Target, a bacterial endo-polygalacturonase: MVSAAINRGDGLDDIRNITIRNIRGYCAGGHHIVRFLNASGLRIHDVLLDGLIDTSGSAKPGRAAIKIGDSNPRWGGVTPLGDTCRIVISNIMSRSQHTVLIAGSLSESIVSNVIKYDAEGPPITFESGEQNIRNVVFANLQGMPPAGE

Starting minibinder, 92 residues: GFAKNLENIVVEAEPNPDLEDGETNTIVFPAVTKLNDAEDEEDNEYRVPALIIEITKEGVGVVLGAMKVTYKEYKALKTPQDVLDKFREREG

This is the structural model for those sequences.
Amino acid sequence: MVSAAINRGDGLDDIRNITIRNIRGYCAGGHHIVRFLNASGLRIHDVLLDGLIDTSGSAKPGRAAIKIGDSNPRWGGVTPLGDTCRIVISNIMSRSQHTVLIAGSLSESIVSNVIKYDAEGPPITFESGEQNIRNVVFANLQGMPPAGE
Amino acid sequence: GFAKNLENIVVEAEPNPDLEDGETNTIVFPAVTKLNDAEDEEDNEYRVPALIIEITKEGVGVVLGAMKVTYKEYKALKTPQDVLDKFREREG
């Protein structure tokens, strides 16, 4: 079942006040499970993502359970600071190569209660060195250490 | 027409076990809004936010996406499928 109330705004151009929860996540074709994909100058804000468990069969290169922003010139380059804000992401379990992949700037947000398993690496990864992070809390994060050490 | 904004949405989509392996049911909620007021109409840009939900037998995918399109591109966006196709094309 899909539940959505379409277009109740006052004419603002933002994507806002979105709740995504209890996702049994799987992305056919190797794409990401939840994506925040906004071109520069377009805003995504006031989003709650609460509860995602990755049901994908194996870690695939480049796949993230959650990808925030983008750095592709076709989307206007690295998502600038201020365009993605007031995002709460919590209760995430993922076996994807990246669990939370930050590819653009992010501010006034919380990322918490994140477990990465099966694929080695940290629970938070960065795609580019040009994004800015401001006023973001990262808490209760568990990565997956290398096998044997 | 399209809606003007994407807001006040709760996503509660679930996998559909009746789908075949590899089958995807895609639901698209697009919006289209003029981004600026240029002197010539052909110089306007348009904001195209979309919520894209992909449902499979195994799980669900969600995209909160927003792209800018030119006037020419905007004129070609007639249906939600057109918006989805444009997102997929630009994503690569």

The site lay mainly along the target's strands. Binder residues 6 to 11 paired backbone to backbone with target R16, N17 and T19, while binder strand 4 (V60 to K68) ran along target R24, Y26 and I33 to A39. The binder's second helix rested against target R35 and W75. All structures and outcomes here were computed, and none was measured in an experiment. Each candidate was built on and compared with the reference, the best design up to that point.

The first swap was E58->N, in the binder loop before strand 4. The glutamate had leaned on target Y26 and made a backbone hydrogen bond to target T55. The candidate ranked better and became the reference. N58 kept the Y26 contact, although the T55 bond went, as did binder I27's contact with target V2. A shorter, neutral side chain may sit more comfortably beside the aromatic ring, but no new contact accounted for the gain.

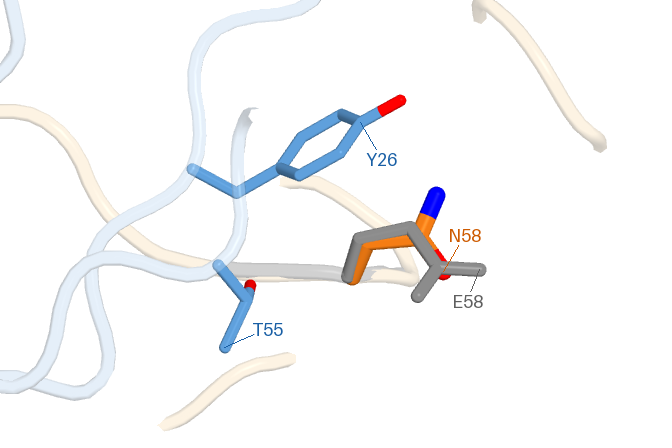
E58->N beside target Y26 and T55, with the old side chain gray, the new one orange and target residues blue. Here and below, any dashes link polar atoms that lie close in one sampled model; some don't hold up in repeat predictions, and the text doesn't count them.

E7->S and V63->E came together. Binder loop residue E7 had formed a salt bridge with target R16, and V63, in strand 4, had rested on target R35. Predicted affinity fell. Both new side chains still touched their arginines, but serine could not keep the salt bridge and E63 formed none with R35. Binder R90 also left target R74. Either swap could have been responsible.

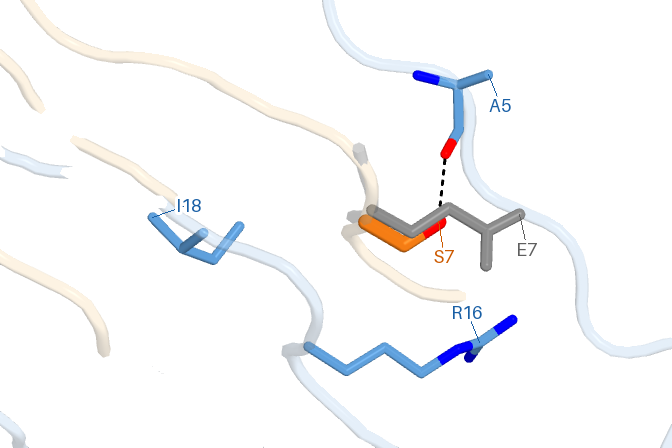
E7->S with target A5, R16 and I18.

G59->W put a large ring into the binder loop where glycine had only grazed target R24, G25 and Y26. This ranked far worse. W59 reached target G25, Y26 and H31, while binder R90 lost target R74. The added contact probably did not repay the cost of fitting a bulky residue into a turn suited to glycine.

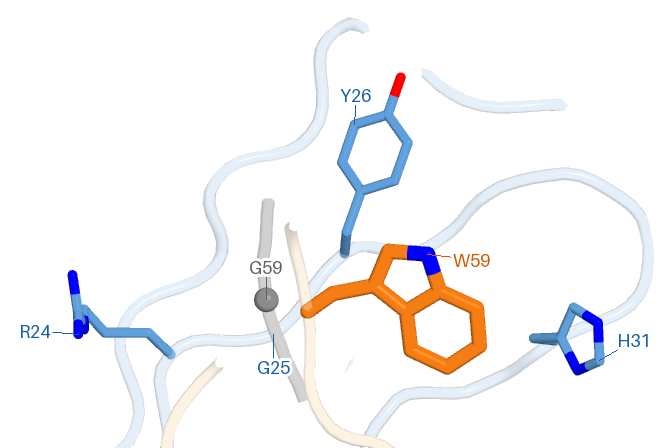
G59->W among target R24, G25, Y26 and H31.

Binder P15, a loop residue lying against target R24, was changed by P15->R. The modelled interaction got weaker. R15 made a backbone hydrogen bond with R24, but binder N8 no longer nestled against target N17, nor binder P49 against target I15. Losing proline's rigidity and placing two positive charges together were both plausible costs.

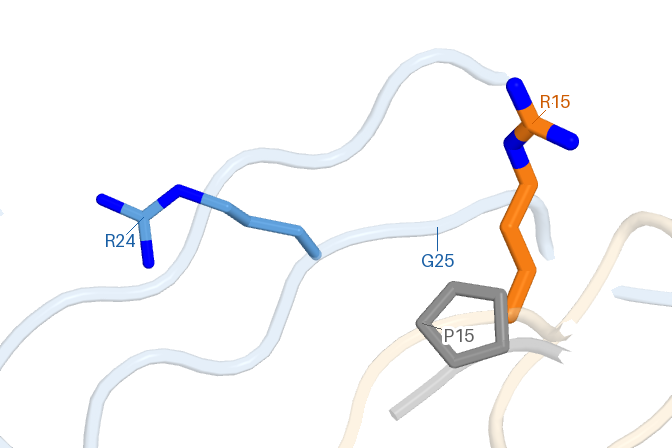
P15->R near target R24 and G25.

G59->K tried a long, flexible, charged side chain at the glycine that skimmed target R24 to Y26. Predicted affinity fell sharply. K59 touched Y26 and the binder shifted, picking up contacts with target N7 but losing those of binder N8, P49 and L64 with target N17, I15 and F36. Flexibility in the side chain apparently did not solve the problem of fit.

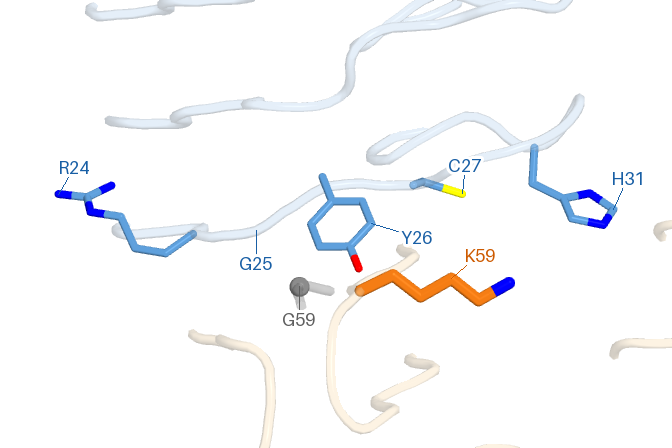
G59->K with target R24 to C27 and H31.

The next candidate carried L6->M. This binder loop leucine had lain against target I15 and shared a backbone hydrogen bond with target R16. It ranked worse. Methionine kept both interactions, yet the pose moved: binder R90 gained a salt bridge to target D70, while binder M67 left target W75 and the N8 and P49 packing was lost. Branched leucine may have held this end more firmly.

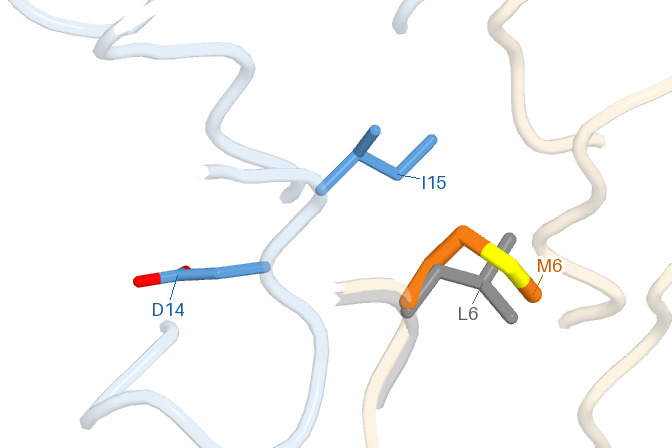
L6->M beside target D14 and I15.

V63->Q changed only the binder's strand 4 valine resting on target R35. The modelled interaction became much weaker. Q63 touched both R35 and L37 of the target, but binder P49 and R90 lost target I15 and R74. Valine's branching favors a strand conformation, so a longer polar residue may have loosened the backbone pairing.

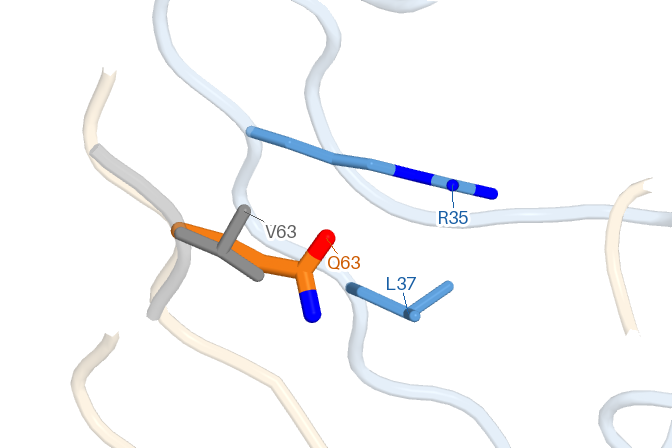
V63->Q against target R35 and L37.

N5->T was paired with E7->S in the binder's N-terminal loop. N5 had no consistent target contact in the reference, and E7 held the salt bridge to target R16. The ranking was essentially unchanged, so the reference stayed. T5 met target D14 and R16, and S7 still touched R16. In the shifted pose, binder K4 paired with the D14 backbone, while binder M67 and F87 left target W75. Gains may have offset losses, or the salt bridge may have mattered little.

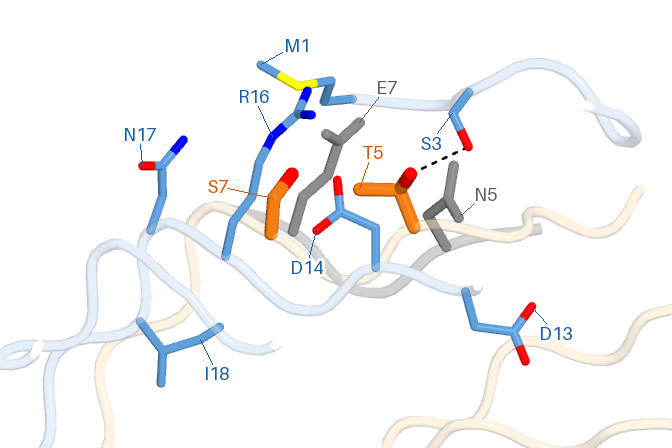
N5->T and E7->S near target D13, D14, R16, N17 and I18.

G59->Q offered a neutral amide in place of the binder glycine that brushed target R24 to Y26. Predicted affinity dropped, though less than with tryptophan or lysine. Q59 lay on Y26 and the binder moved, gaining hydrogen bonds to target D13 and H31 while binder L64 lost target F36 and V47. Aromatic, charged and neutral replacements had now all cost something, suggesting that the absence of a side chain mattered.

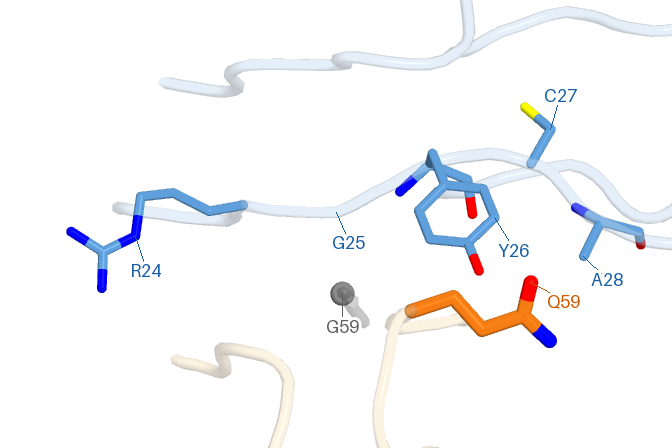
G59->Q alongside target R24 to A28.

T56->N and A66->W followed. Binder loop residue T56 had scarcely reached target Y26, whereas A66, in strand 4, hydrogen bonded to the backbone of target L37 and sat against target L42. The pair ranked far worse. No reliable pose emerged, so new contacts could not be read. Crowding by tryptophan in the paired strand seemed the likelier cause, but neither swap was tested alone.

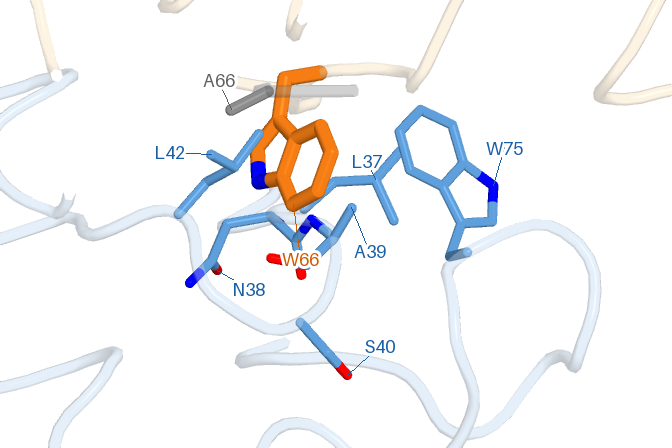
A66->W laid onto the earlier design's pose, with target L37 to S40, L42 and W75.

V11->E and L64->P altered both of the binder's main pairing strands. V11 had bonded to the backbone of target T19 and touched target I20. L64 had bonded to the backbones of target R35 and L37, with its side chain among target I15, F36, I44 and V47. Predicted affinity fell steeply, and the binder could not be placed with confidence. Proline lacks the backbone NH needed for pairing, and glutamate would bring charge against a hydrophobic residue, so either could have been disruptive.

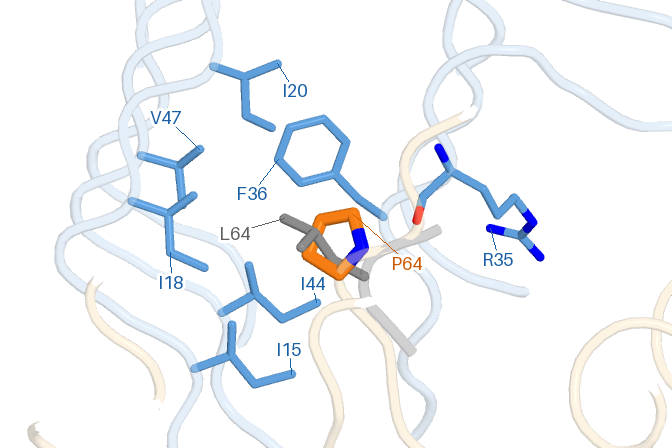
L64->P among target I15, I18, I20, R35, F36, I44 and V47.

G59->P replaced the binder's flexible glycine, lightly in touch with target R24 to Y26, with the most constrained residue. This candidate ranked far worse and gave no trustworthy pose. Taken with the other swaps here, it suggested that the loop needed glycine's backbone freedom, its small size, or both.

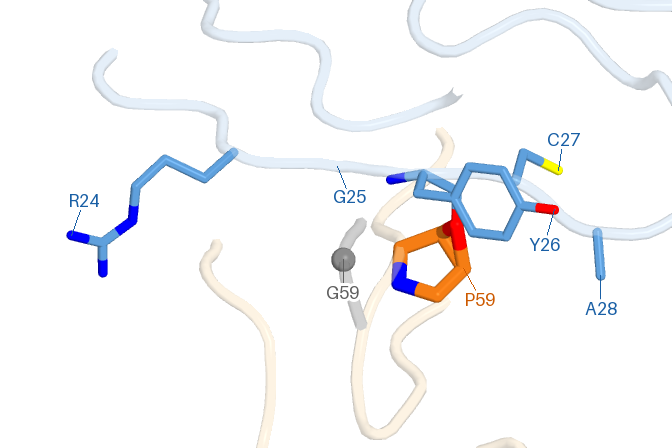
G59->P next to target R24 to A28.

R47->N and V63->Y were combined. Binder R47, in strand 3, had lain on target L42, and V63 on target R35. The modelled interaction weakened greatly. N47 hydrogen bonded to target D13 and Y63 stayed on R35, but the pose shifted, taking binder M67 and F87 off target W75. The two effects could not be separated, although every candidate that replaced V63 had lost ground.

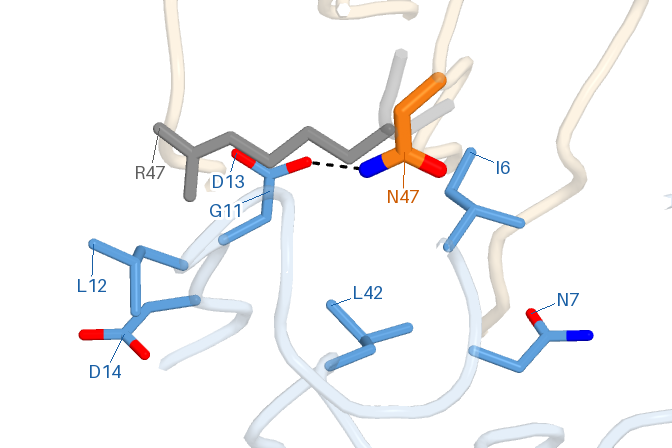
R47->N with target I6, N7, G11 to D14 and L42.

P30->Y and A50->F added aromatic rings to binder strands 2 and 3. P30 had made no lasting target contact, and A50 had only just reached target I15. Predicted affinity rose, and this candidate became the reference. The new residues themselves only brushed the target, Y30 at A5 to N7 and F50 at I15. Nearby, binder T26 and V32 gained backbone bonds to target M1 and G9, and binder V28 met target V2, although P49 lost target I15 and L64 lost target F36 and V47. Removing proline may have helped strand 2 pair with the target's N-terminal segment, or F50 may have improved the binder's own packing; neither was isolated.

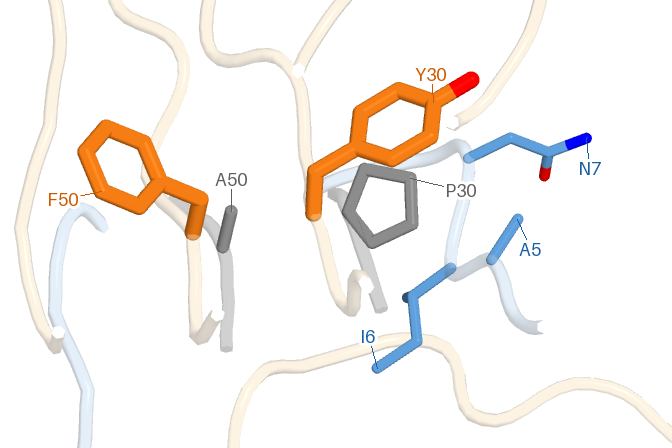
P30->Y and A50->F, with target A5, I6 and N7.

E7->Q removed the charge from the binder loop residue that was salt bridged to target R16. Predicted affinity held about level, and the reference was retained. Q7 still lay against R16 and now hydrogen bonded to it. Binder N58 gained a backbone bond to target T55, while V32 lost its bond to target G9. A neutral polar partner seemed sufficient for this arginine.

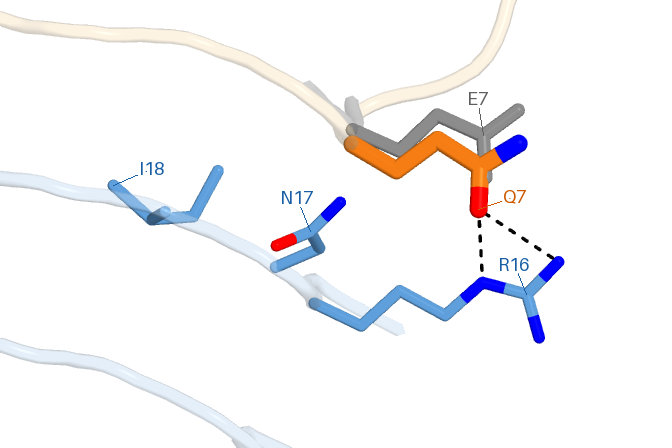
E7->Q beside target R16, N17 and I18.

The best design overall carried E58->N, P30->Y and A50->F. It ranked far better than the start and had a confidently predicted interface.

Final sequence: GFAKNLENIVVEAEPNPDLEDGETNTIVFYAVTKLNDAEDEEDNEYRVPFLIIEITKNGVGVVLGAMKVTYKEYKALKTPQDVLDKFREREG

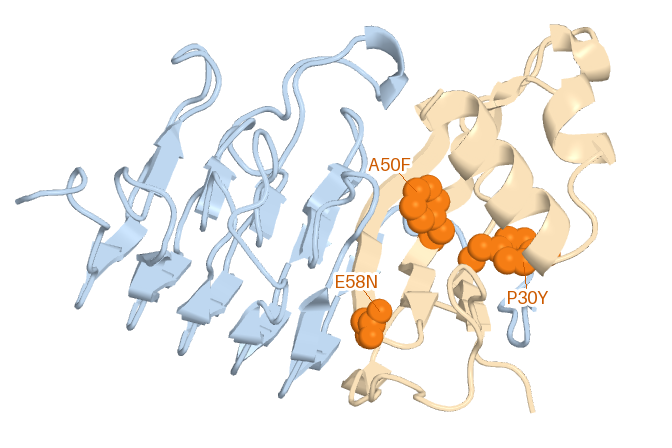
The whole final complex, with the target pale blue, the binder pale orange and side chains that differ from the start as orange spheres.

For this target, the predictions favored a binder that pairs with exposed backbone: binder residues 6 to 11 along target R16 to R21, strand 4 along target R24 and I33 to L37, and strand 2 along the target's N-terminus. Hydrophobic side chains backed this pairing, with binder L6, I9, V11, V62 and L64 on target I15, I18 and I20, and binder M67 and F87 on target W75. Binder E12, E14 and E91 met target R21, R24 and R35 in the final model, though those charges were never varied and the one at position 7 appeared dispensable.

The preferred binder residues were leucine at 6, proline at 15, asparagine over glutamate at 58, glycine at 59 and valine at 63, with aromatics at 30 and 50 favored as a pair. The predictions argued against adding a side chain at 59 or a longer one at 63 and, less certainly because those swaps came in pairs, against charge at 11, proline at 64 and bulk at 66.